The binder covers a patch of a Planctomycetota protein-tyrosine-phosphatase made mostly of loops. One loop presents two consecutive tyrosines, and another offers a tryptophan and a histidine flanked by acidic residues. Every gain, loss and tie described here is a computational estimate, as is every structure, and none has been measured.

Target sequence: MSTERTSVLFVCLGNICRSPMARWVMIDLARDRGVLQRLDIDSCGTGDWHSGEPADPRSATCAARNGLKTDHVARQFARDDGERFEYILVMDRSNQRDVLAMGAPKHKVRLLRSFDPLLIDAHERELEVPDPYYGGEQGFEQMYQMIRRACNGLLDTLPLR

Starting design, a 63-residue minibinder: QKPIVYKSAEEIEAMYQDFFAETVARMRRNFPLGDGEFAALVEENRPLILEDFLRKYAHVRLR

The binder's first helix brings Thr23 and Met27 against target Tyr134, and Asn30 against target Pro130 and Asp131. Binder Phe31 follows in a loop. The second helix meets the target tyrosines through Asn45, Leu48, Ile49 and Asp52, then reaches target Trp49 through Arg55 and Lys56. Replacements are always in the binder, and each round is compared with the parent sequence, meaning the best design so far.

Round 1 tries Asp52Lys, which I read as a large loss for predicted binding. In the second helix, Asp52 hydrogen-bonds to target Tyr133 and Tyr134 and rests against Tyr133. With lysine, the binder has no reliable modelled position. A short, negative hydrogen-bond acceptor becomes a long, positive donor, which presumably cannot serve the same partners.

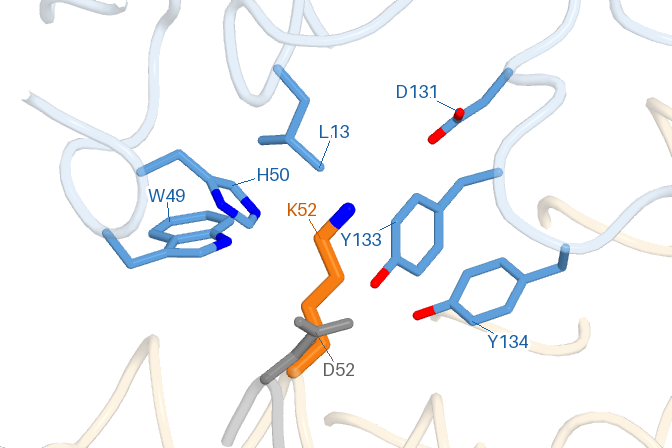
Asp52Lys near target Trp49, His50, Tyr133 and Tyr134, with the old side chain gray, the new one orange and target residues blue. Throughout, dashed lines are the polar contacts of just the one model drawn; the text counts only contacts that most of the models share.

The Asn45Asp variant of round 2 is predicted to bind far less strongly. Asn45, also in the second helix, lies against target Tyr134 and hydrogen-bonds to its backbone, whereas the variant cannot be placed with confidence. Aspartate has nearly the same shape, so the likely cause is the added charge or the loss of the amide's hydrogen-bond donor.

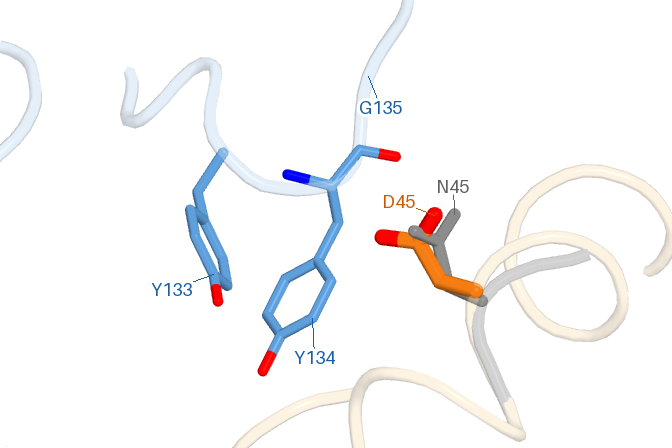
Asn45Asp laid onto the earlier design's pose, with target Tyr133, Tyr134 and Gly135.

On the matter of Leu48Met, in round 3, predicted binding is essentially unaffected. Both side chains reach from the second helix to target Tyr133 and Tyr134, suggesting that either greasy chain of this size can cover the rings. The parent sequence keeps leucine.

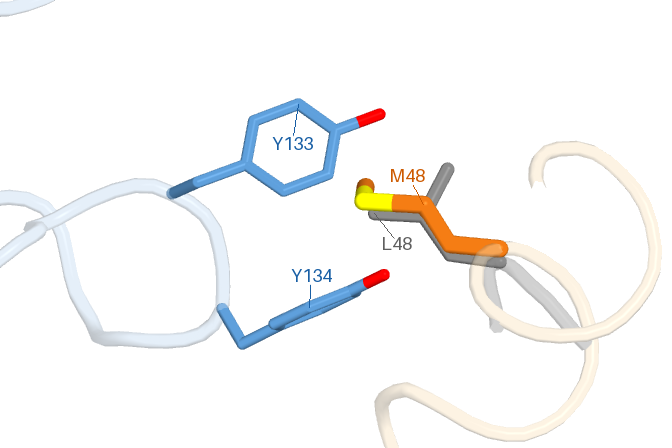
Leu48Met beside target Tyr133 and Tyr134.

Round 4 pairs Lys2Leu with Asp52Lys, and modelling suggests that the binder loses much of its affinity. No dependable complex emerges. Leucine cannot make the salt bridge that Lys2, near the binder's N-terminus, forms with target Asp48. However, Asp52Lys is already damaging alone, so the cost of losing that bridge is unknown.

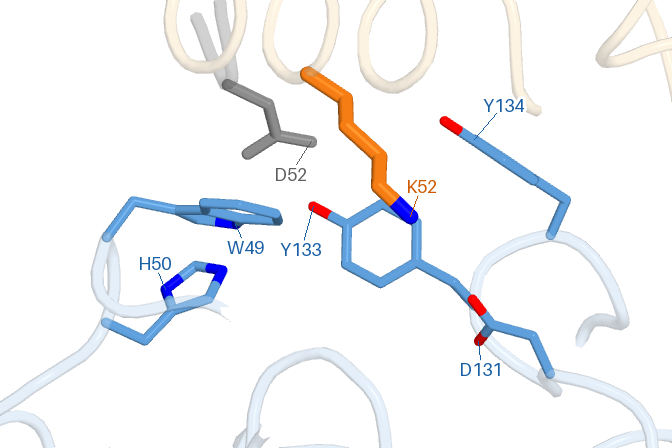
Asp52Lys near target Trp49, His50, Asp131, Tyr133 and Tyr134.

Flagging Ile49Ser in round 5: it is predicted to be far looser than the parent sequence. Binder Ile49 presses against target Tyr134 from the second helix, and with serine the pose becomes uncertain. A small polar side chain probably leaves the ring without its hydrophobic support.

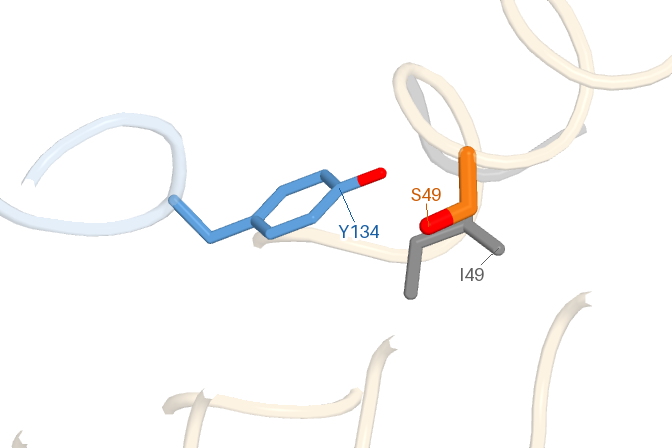
Ile49Ser laid onto the earlier design's pose, with target Tyr134.

A quick pass on round 6, Asn30His with Asp52Glu: the pair seems to help predicted binding. His30 keeps the asparagine's contacts with target Pro130 and Asp131, including the bond to the Asp131 backbone. Glu52 still packs against and hydrogen-bonds to target Tyr133, but trades the bond to Tyr134 for bonds to Trp49 and His50. Its extra methylene plausibly lets the carboxylate bridge both target loops, although neither replacement is tested alone. Both enter the parent sequence.

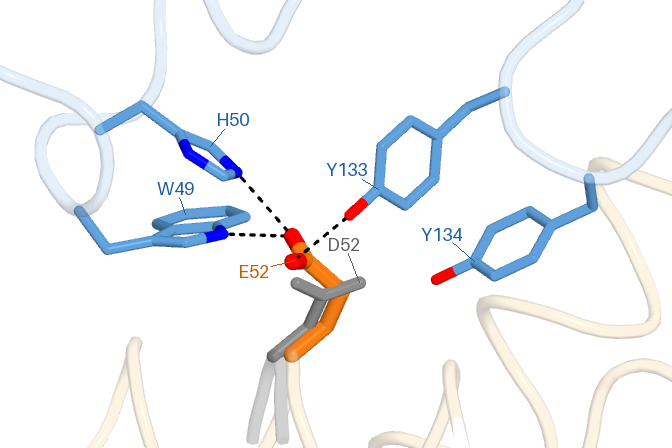
Asp52Glu with target Trp49, His50, Tyr133 and Tyr134.

The way I see it, Glu52Arg in round 7 is a large loss for predicted binding. The hydrogen bonds to target Trp49, His50 and Tyr133 give way to a complex too uncertain to interpret. Like lysine earlier, arginine puts a bulky cation where the target appears to want an acceptor.

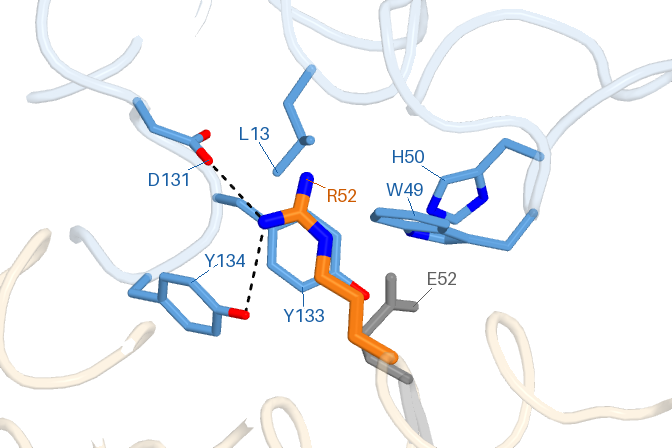
Glu52Arg near target Trp49, His50, Tyr133 and Tyr134.

The round 8 variant, carrying Arg29Ile, Leu41Tyr, Arg55Lys and Lys56Asp, is expected to bind far less strongly. In the parent sequence, Arg29 in the first helix hydrogen-bonds to target Ser94, and Leu41 in the second grazes Tyr134. Arg55 lies against target Trp49 and His50 and forms a salt bridge with Glu53, while Lys56 rests on Trp49. Isoleucine cannot keep the hydrogen bond, and aspartate reverses a charge, but with four changes and no trustworthy pose the blame cannot be assigned.

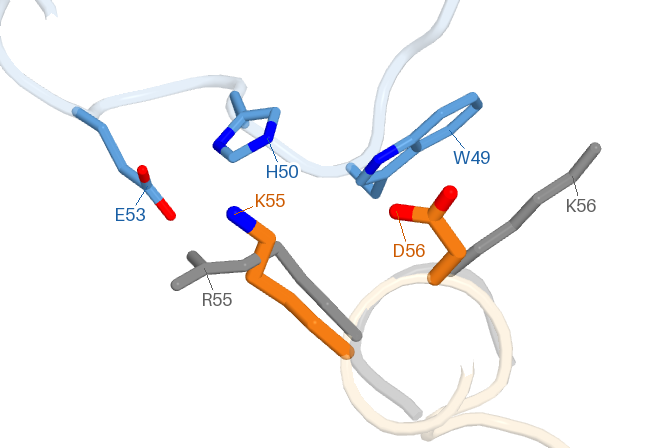
Arg55Lys and Lys56Asp laid onto the earlier design's pose, with target Trp49, His50 and Glu53.

As for round 9, with Thr23Ser, His30Asp, Phe31Tyr and Lys56Arg, predicted binding improves. Tyr31 keeps the phenylalanine's packing on target Tyr134 and Gly135 and adds hydrogen bonds to the backbone of Asp131, Tyr134 and Gly135. A hydroxyl suits such an exposed loop backbone, making it a plausible but unisolated source of the gain. Arg56 rests on target Trp49 as lysine does.

The other two changes look less helpful. Ser23 only brushes target Tyr134, and Asp30, though still against Pro130 and Asp131, loses the backbone bond and brings its charge close to that of Asp131. All four are carried forward.

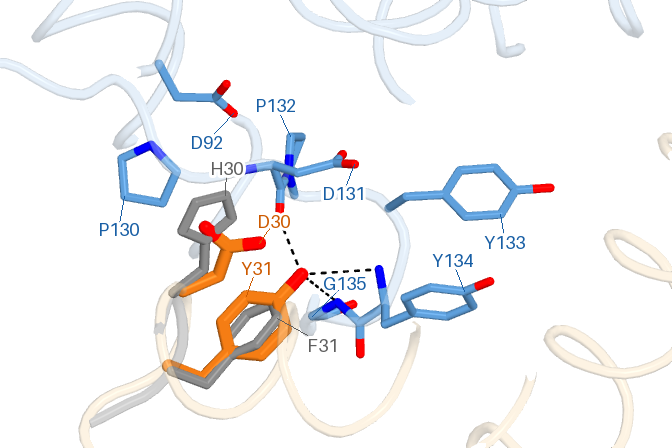
Phe31Tyr and His30Asp with target Asp92 and the loop from Pro130 to Gly135.

Round 10 combines Lys2Arg, Leu41Tyr, Glu52Pro and Arg55Gln, and modelling suggests a steep fall in affinity. The binder finds no convincing position. Proline removes the carboxylate that bonds to target Trp49, His50 and Tyr133 and may distort the second helix, while glutamine lacks the charge to pair with target Glu53. Either could matter, as could the changes at positions 2 and 41.

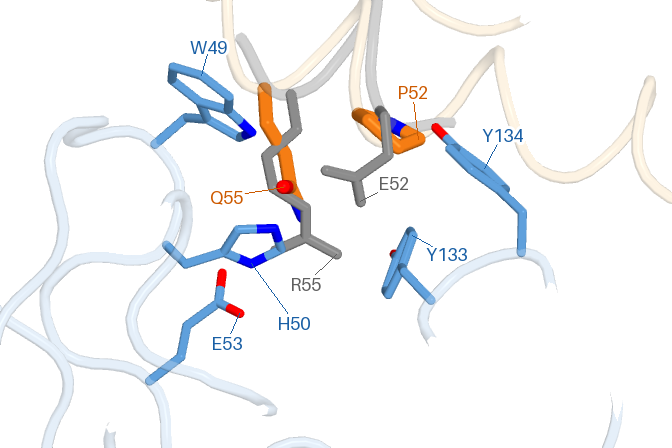
Glu52Pro and Arg55Gln laid onto the earlier design's pose, with target Trp49, His50, Glu53, Tyr133 and Tyr134.

Flagging Lys2Arg with Asp30Glu in round 11: the pair is predicted to be far looser than the parent sequence. Arg2 preserves the salt bridge to target Asp48. Glu30 still touches target Pro130 and gains a bond to the Asp131 backbone, but it stops packing on Asp131 and now approaches the like charge of Asp92. That repulsion may contribute, though the contacts do not clearly explain so large a drop.

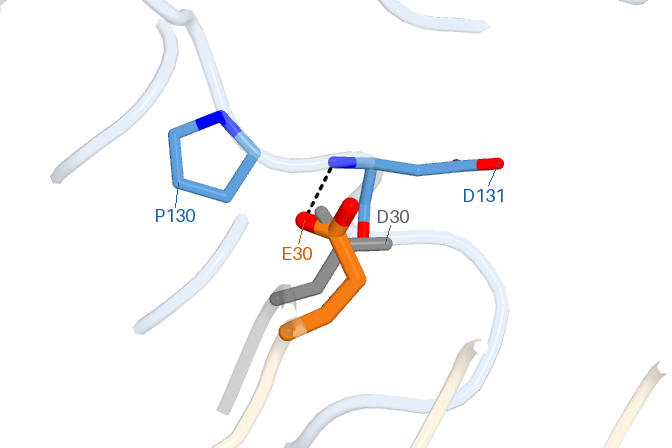
Asp30Glu beside target Pro130 and Asp131.

A quick pass on Leu41Phe, in round 12: it seems to hurt predicted binding badly. Phenylalanine packs against target Tyr134, which leucine only skims, and binder Tyr31 gains a hydrogen bond to the backbone of target Pro132. These added contacts do not account for the result. The larger ring may crowd its surroundings, but that is conjecture.

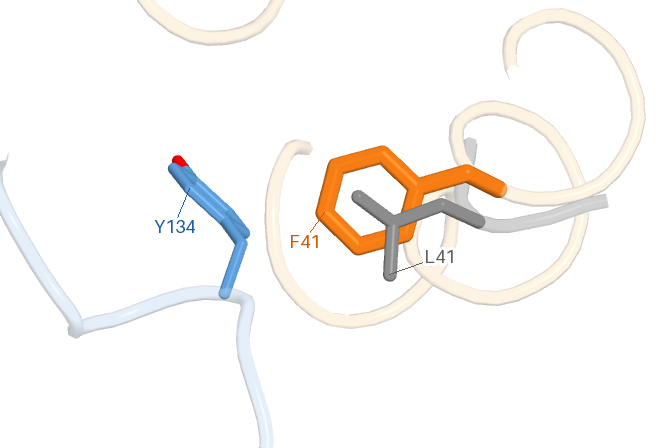
Leu41Phe beside target Tyr134.

To my eye, Ser23Thr in round 13 is a gain for predicted binding. Restoring the starting residue in the first helix turns a glancing touch on target Tyr134 back into proper packing, most likely through threonine's methyl group. This suggests that round 9 advances despite its serine. Thr23 joins the parent sequence.

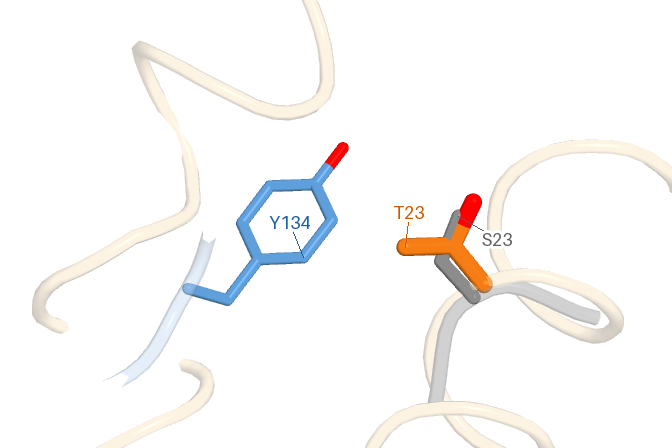
Ser23Thr beside target Tyr134.

The round 14 variant, with Lys2Arg, Thr23Met, Leu48Val and Glu52Leu, is predicted to bind far less strongly. Its placement is unreliable, so only the old contacts offer clues. Leu52 cannot make the glutamate's hydrogen bonds, Val48 has less reach toward target Tyr133 and Tyr134, and Met23 puts a longer chain where threonine fits against Tyr134. Their separate effects are unknown.

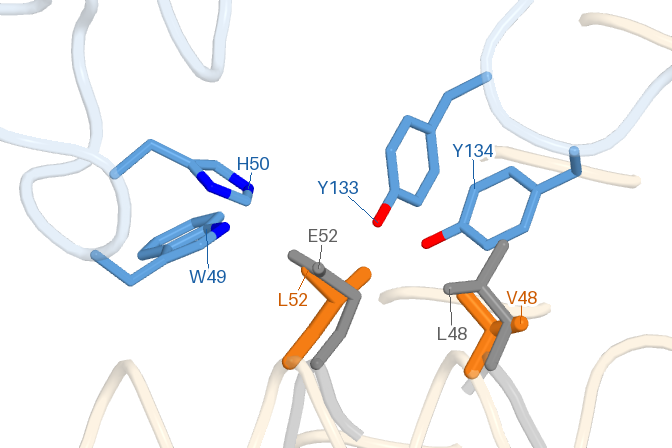
Glu52Leu and Leu48Val with target Trp49, His50, Tyr133 and Tyr134.

On the matter of Tyr31Leu, Asn45Lys, Glu52His and Arg55Val, in round 15, predicted binding suffers heavily. No credible complex remains. The set removes the hydroxyl and amide that engage the backbone around target Tyr134, the carboxylate that spans both loops, and the salt bridge to target Glu53. The loss probably reflects some combination of these.

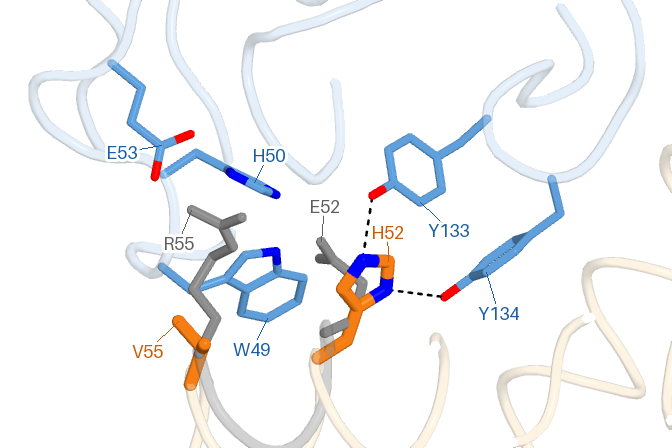
Glu52His and Arg55Val with target Trp49, His50, Glu53, Tyr133 and Tyr134.

Round 16 brings Asp30Ala, Leu41Met, Leu48Ala and Glu52Asp, and modelling suggests that the binder sheds much of its affinity. The pose is again unresolved. The alanines offer little to pack against target Pro130 and the two tyrosines, and methionine reshapes the marginal contact with Tyr134. Asp52 supports a modelled complex in the starting design, so shortening that acid may not be the whole explanation.

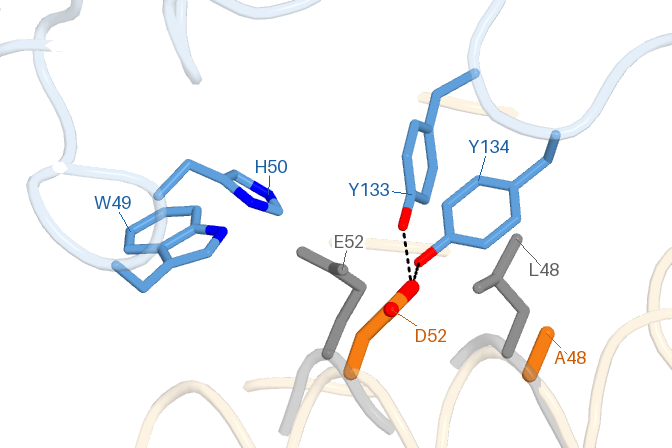
Glu52Asp and Leu48Ala with target Trp49, His50, Tyr133 and Tyr134.

Flagging Asp30Thr with Asn45Met in round 17: the pair is predicted to be far looser than the parent sequence. Thr30 touches only target Pro130, giving up the packing on Asp131 and a bond to its backbone that Asp30 makes in the current parent sequence. Met45 still lies against target Tyr134 but loses the backbone hydrogen bond.

Elsewhere, binder Leu41 gains contact with target Gly135, while Lys2 loses its bridge to target Asp48 and Glu52 its bond to target Trp49. The polar losses seem to outweigh both the new packing and the removal of a like charge, though the two replacements cannot be separated.

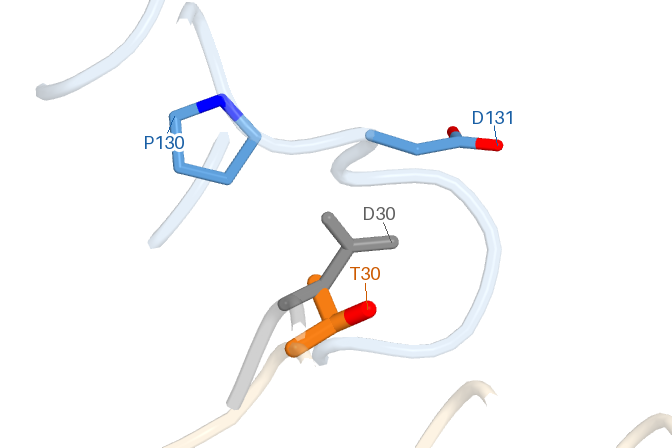
Asp30Thr beside target Pro130 and Asp131.

The best design overall comes from round 13 and differs from the start by Asn30Asp, Phe31Tyr, Asp52Glu and Lys56Arg. Its interface is modelled with confidence, and it is predicted to bind far better than the starting design.

Final sequence: QKPIVYKSAEEIEAMYQDFFAETVARMRRDYPLGDGEFAALVEENRPLILEEFLRRYAHVRLR

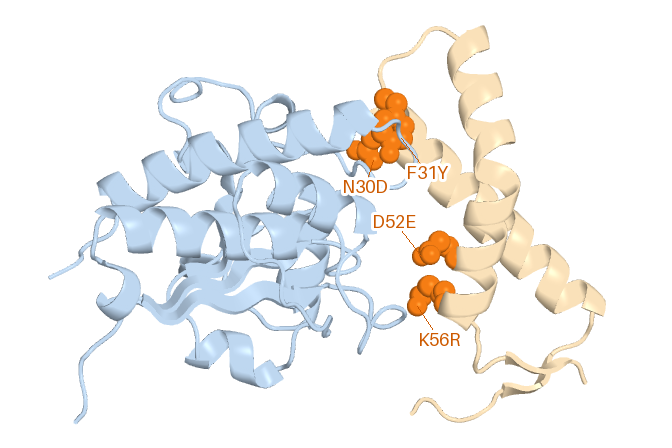
The whole final complex, with the target pale blue, the binder pale orange and side chains that differ from the start as orange spheres.

The predictions favor a binder that encloses target Tyr134 and hydrogen-bonds to the surrounding backbone. Binder Thr23, Met27 and Ile49 supply the packing, along with leucine or methionine at 48, which also covers target Tyr133. Asn45 and Tyr31 supply neutral polar groups for the backbone. Position 52 favors an acid, with glutamate reaching target Trp49, His50 and Tyr133.

At the edges, the best model has long, positive side chains: Lys2 pairs with target Asp48, Arg55 pairs with Glu53, and Arg56 rests on Trp49. Their individual contributions are untested, as is that of Asp30 against target Pro130 and Asp131. The predictions argue against a positive charge at binder position 52, aspartate at 45, serine at 23 or 49, and phenylalanine at 41, even though that ring adds contact with the target.